Researcher: The target is a DUF6686 family protein from Cytophaga: MSEFCSINILCESPNGKIYTCDSCAEKVVFCYKNITQSMCKKYFNKFSKNVFNLNPKAFFKDFPFEKRIHIRTEWNALFYSFTKKEILEIQILLKQADFKLNLFDRYALYLN

The starting minibinder has 64 residues: QSFFNSKSLLLVKFETEDGIPILIPLPFDASKLTKEIIEELKEDFKEFAEELGGEIVEVEIEEQ

How does it sit?

Modeller: The structures and binding outcomes here are all predictions from computed interfaces, not measurements. The binder's second strand and first helix lie against the target's C-terminal helix and tail, from K95 to N112. That stretch offers nonpolar surface at F99, L103, F104, Y107 and Y110, and positive charges at K95, K100 and R106.

Researcher: The first trial is F48G. In the binder's helix, F48 rests against target K95, Q96 and F99. What happens?

Modeller: It ranks far worse than the starting design, which remains the parent. The variant cannot be placed confidently on the target. Glycine probably leaves target F99 uncovered and may also loosen the binder's helix.

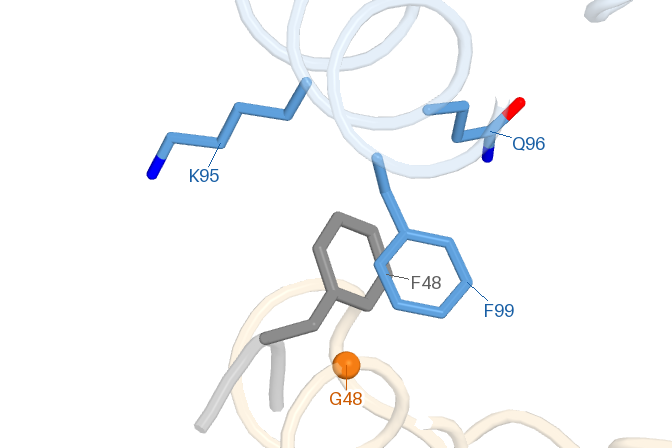
F48G beside target K95, Q96 and F99, with the old side chain gray, the new residue orange and the target blue. Only one of the repeated predictions is pictured each time, with dashes for its possible hydrogen bonds; some don't hold up in repeat predictions, and the text doesn't count them.

Researcher: What about L26F? On the binder's second strand, L26 touches target K100, L103 and F104.

Modeller: Predicted affinity rises, and this becomes the parent. F26 keeps target L103 and F104 and trades K100 for L111. The larger ring probably fills this nonpolar patch better, outweighing the loss of hydrogen bonds from the backbone of binder S8 and P27 to target N112.

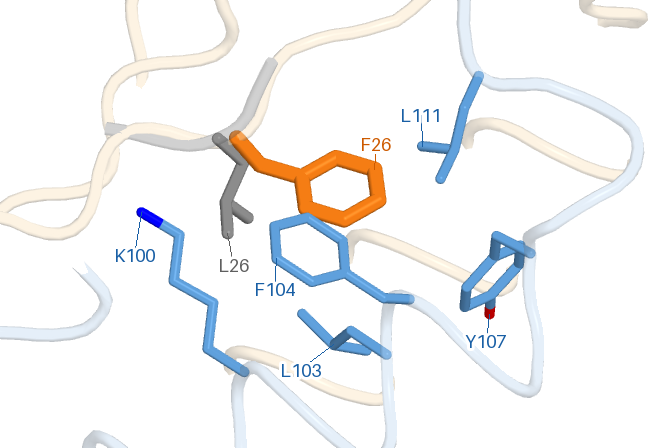
L26F with target K100, L103, F104, Y107 and L111.

Researcher: And V57T, on the binder's third strand, where valine makes no lasting contact with the target?

Modeller: It ranks better and is carried forward. Threonine makes no lasting contact either. Elsewhere, binder D29 gains a backbone hydrogen bond to target N112, and binder L52 leaves target K95. These shifts do not clearly explain the gain.

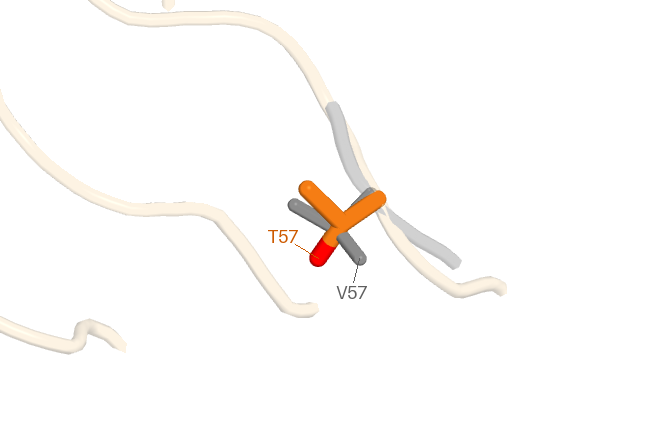
V57T, with no target residue near enough to draw.

Researcher: Next is P25D/F28L, on the second strand. The backbones of P25 and F28 hydrogen-bond to target K100 and N112, respectively.

Modeller: The pair is superior by the score and joins the parent. D25 keeps the backbone bond and adds a salt bridge to target K100, while L28 only grazes target Y110, L111 and N112. Charge pairing is a plausible reason, but neither mutation can be credited alone.

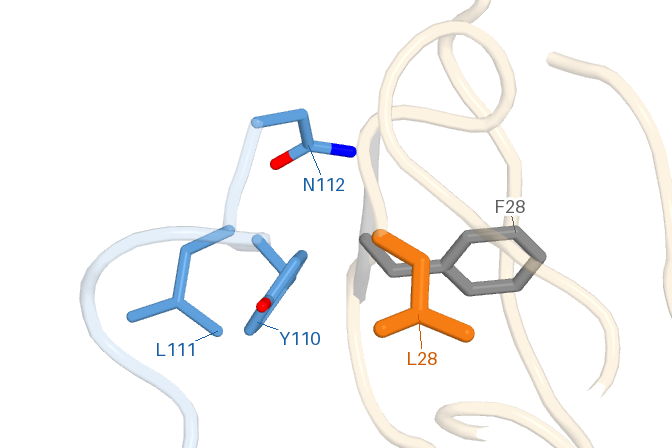
F28L with target Y110, L111 and N112.

Researcher: How does L23V/F45L fare? Binder L23, on the second strand, brushes target Q96, and F45, in the helix, lies against target F99 and L103.

Modeller: Predicted affinity falls sharply, so the parent stays. V23 has no persistent contact, and L45 reaches only target F99. Binder D44 also loses target L103. Poorer coverage of L103 may be responsible, though this trial cannot separate the mutations.

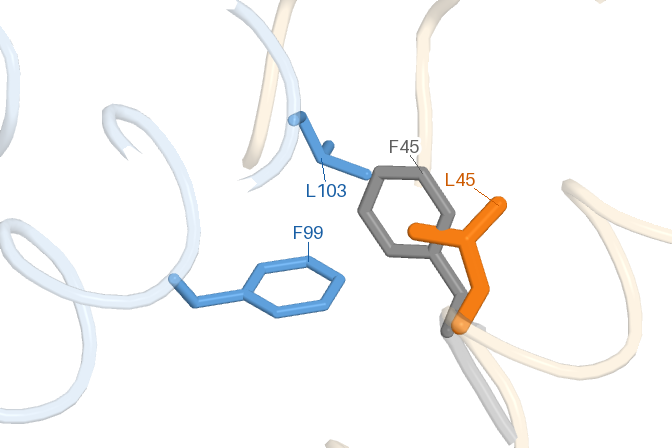
F45L with target F99 and L103.

Researcher: What does D29Y do? On the second strand, D29 touches target N112 and shares a backbone-to-backbone hydrogen bond with target Y110.

Modeller: It ranks worse and is dropped. Y29 leans on target L111 in place of those contacts, and binder K7 loses target N112. Accommodating the bulky ring may pull the backbones out of alignment.

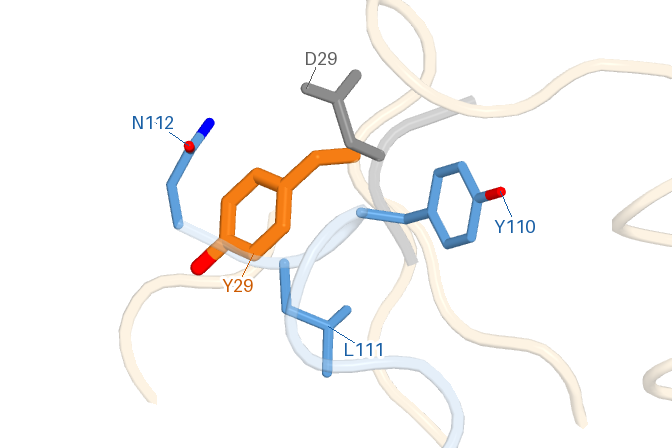
D29Y with target Y110, L111 and N112.

Researcher: And F45I, replacing the binder ring that contacts target F99 and L103?

Modeller: Predicted affinity is far lower than the parent's. I45 holds only target F99, and binder D44 stops packing against both F99 and L103. Isoleucine seems too short to span them, and its branching near the backbone may suit the helix poorly.

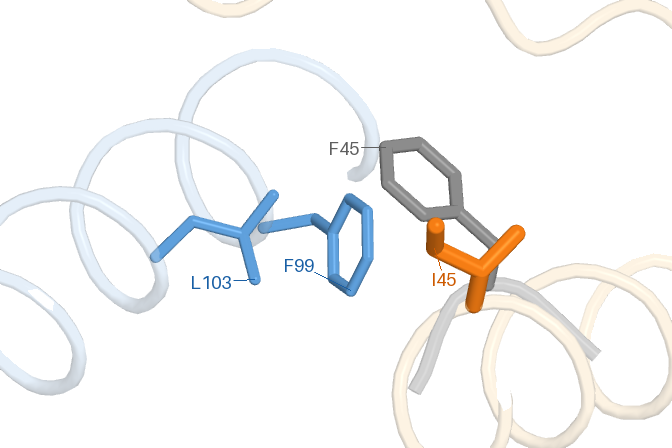
F45I with target F99 and L103.

Researcher: L41I is also in the binder's helix. L41 sits against target Y107 and hydrogen-bonds to it through the backbone.

Modeller: The ranking is about the same, and the parent is kept. I41 still touches target Y107, without the hydrogen bond. Binder I37 loses its packing on that tyrosine while D44 gains some, so the changes may balance.

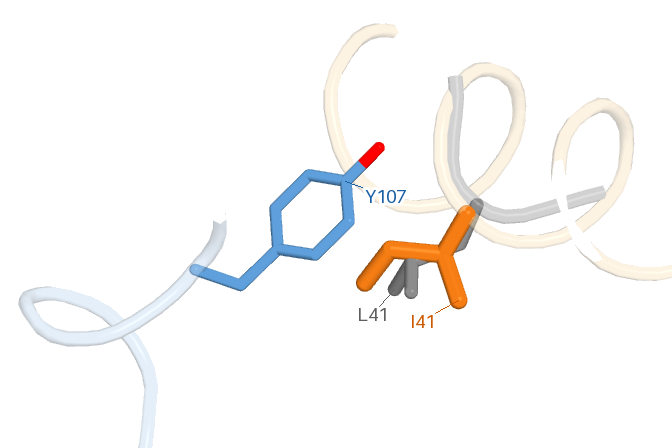
L41I with target Y107.

Researcher: What about F26T/I37W? Binder F26 now contacts target L103, F104, Y107 and L111, and I37, in the helix, meets target Y107 and Y110.

Modeller: That variant is far inferior by the score and is set aside. T26 only skims target L103, and W37 retains just Y110. Binder P27 loses target F104, and binder D29 loses its backbone bond to Y110. A small polar residue probably underfills the patch, though the bulky tryptophan could also be responsible.

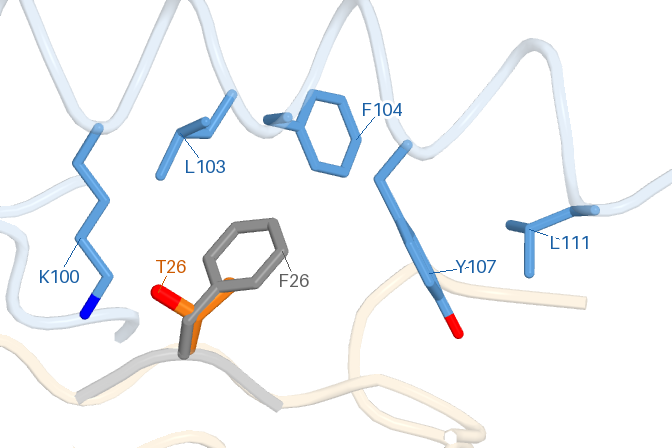
F26T with target K100, L103, F104, Y107 and L111.

Researcher: And F45L alone, where the binder's phenylalanine spans target F99 and L103?

Modeller: Predicted affinity is lower, so F45 stays. L45 keeps target F99, but both it and binder D44 lose L103, again suggesting that the ring's reach matters. The drop is smaller than with L23V/F45L, so L23V apparently adds a cost in that pair.

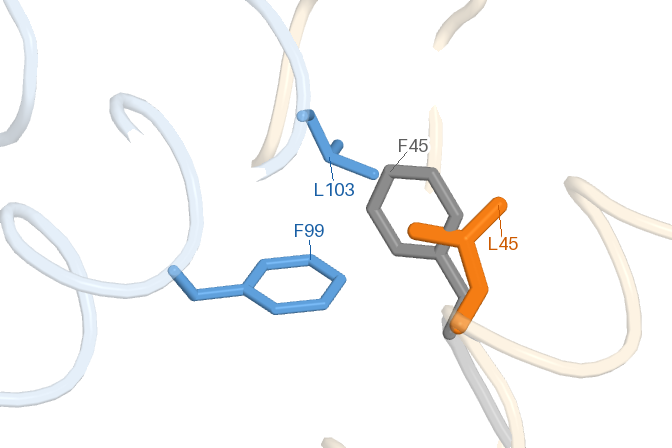
F45L beside target F99 and L103.

Researcher: Next is P27K/D29Q, on the second strand. P27 touches target F104, while D29 bonds to the backbone of target Y110 and contacts N112.

Modeller: Predicted affinity is essentially unchanged, and neither mutation is adopted. K27 leaves target F104 and just brushes L111, Q29 preserves the aspartate's contacts, and binder K7 gains hydrogen bonds to target L111 and N112. At position 29, backbone pairing seems to matter more than charge.

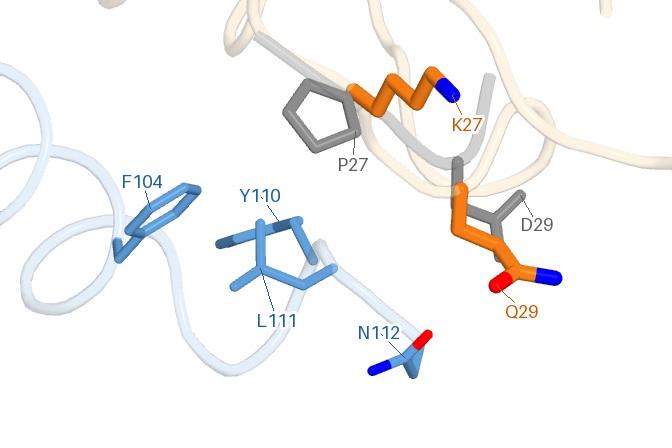
P27K/D29Q with target F104, Y110, L111 and N112.

Researcher: How about F48R, where the binder's ring meets target K95, Q96 and F99?

Modeller: It ranks far below the parent, and no reliable bound arrangement emerges. Arginine's charge probably suits neither the nonpolar face of target F99 nor the positive K95 nearby.

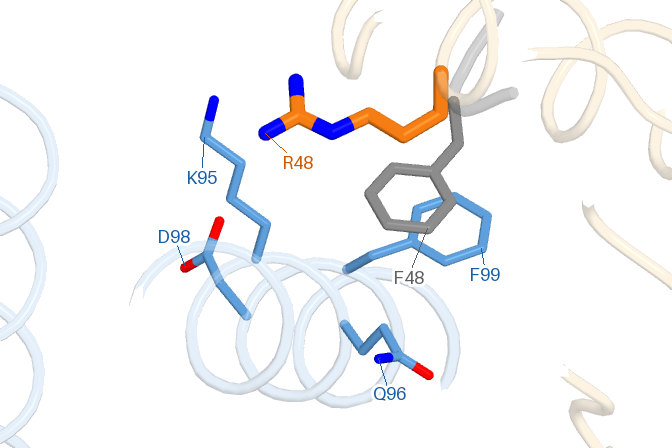
F48R laid onto the parent's pose, with target K95, Q96, D98 and F99.

Researcher: What does K7S/K32V do? K7, on the binder's first strand, touches target N112. K32, in a loop, lies against target Y110 and hydrogen-bonds to the backbone of L109.

Modeller: It ranks about level with the parent, which stays. S7 touches target N112 and hydrogen-bonds to it, while V32 keeps Y110 but loses the L109 bond. Either the lysines contribute little or the effects cancel.

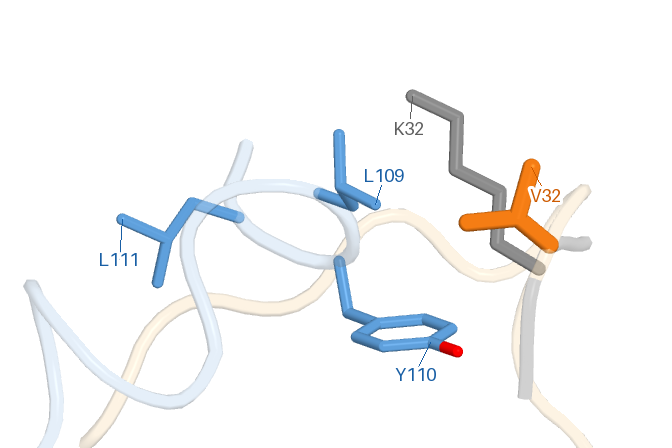
K32V with target L109, Y110 and L111.

Researcher: And E40Q? In the binder's helix, E40 rests on target Y107, and its backbone hydrogen-bonds to that residue.

Modeller: Predicted affinity holds steady, so E40 is retained. Q40 makes the same contacts, which apparently do not need a negative charge.

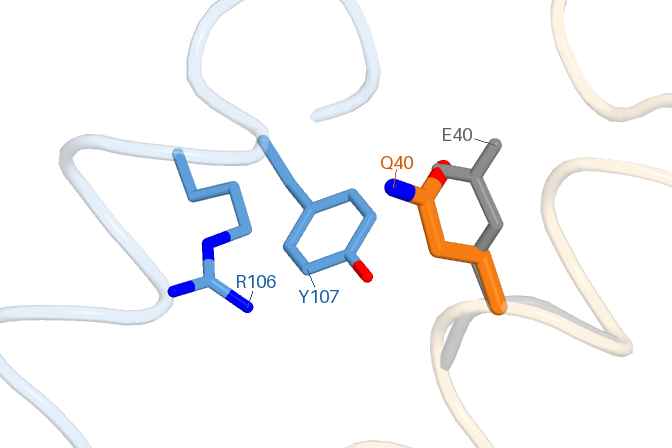
E40Q with target R106 and Y107.

Researcher: What about P27L, replacing the binder proline that touches target F104?

Modeller: It is comparable by the score and is not carried forward. L27 only grazes target L111, while binder K7 gains hydrogen bonds to the target's tail. The F104 contact from this position looks dispensable, or readily compensated.

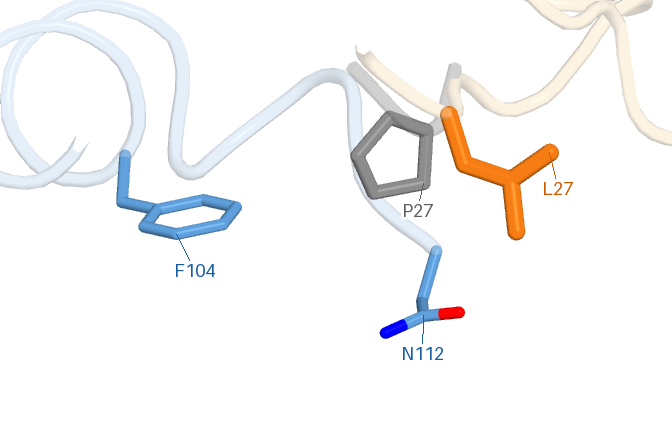
P27L with target F104 and N112.

Researcher: And F48L, at the binder position facing target K95, Q96 and F99?

Modeller: It ranks about the same, leaving the parent in place. L48 contacts only target F99, and binder E51 gains a salt bridge to target K95, which may compensate. Set beside glycine and arginine, leucine suggests that this site needs nonpolar bulk but not necessarily a ring.

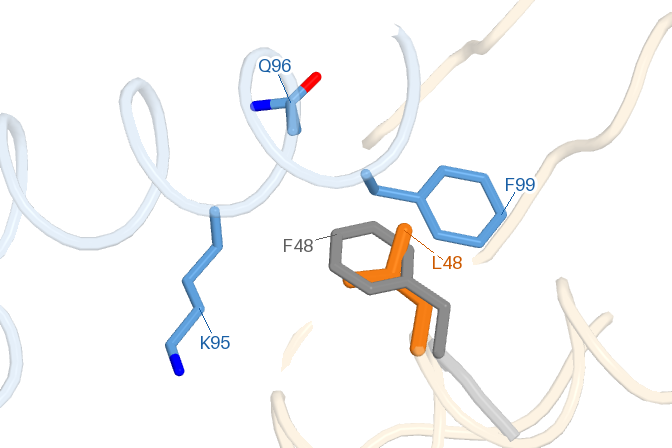
F48L with target K95, Q96 and F99.

Researcher: Which design is best overall?

Modeller: The one carrying P25D/L26F/F28L/V57T: QSFFNSKSLLLVKFETEDGIPILIDFPLDASKLTKEIIEELKEDFKEFAEELGGEITEVEIEEQ

It ranks far better than the start, and its interface is predicted with confidence.

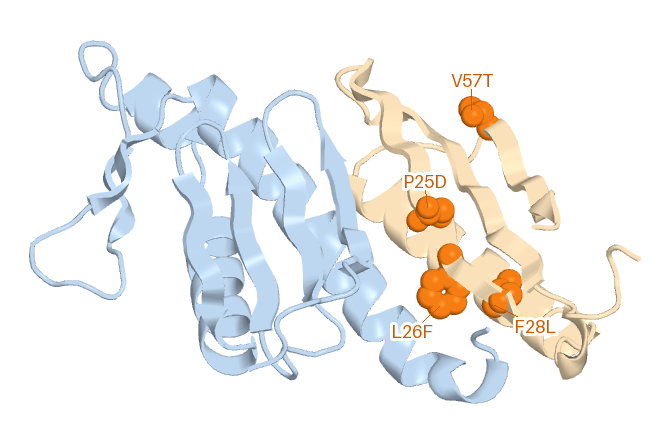
The final complex, with the target pale blue, the binder pale orange and the P25D/L26F/F28L/V57T side chains as orange spheres.

Researcher: So what does this target want from a binder?

Modeller: The predictions favor nonpolar coverage of its C-terminal helix. That means phenylalanine at binder position 26 against target L103, F104, Y107 and L111, phenylalanine at binder 45 spanning target F99 and L103, and phenylalanine or leucine at binder 48 over target F99.

Around that core, they favor keeping binder 29 paired with the backbone of target Y110, as aspartate and glutamine both allow. An acid at binder 25 facing target K100 looks useful, though its gain is shared with F28L, and threonine at binder 57 helps for unclear reasons. Binder positions 7, 27, 32, 40 and 41 tolerate the substitutions tried.

On the binder, the predictions argue against glycine or arginine at 48, leucine or isoleucine at 45, tyrosine at 29, the F26T/I37W pair and probably valine at 23.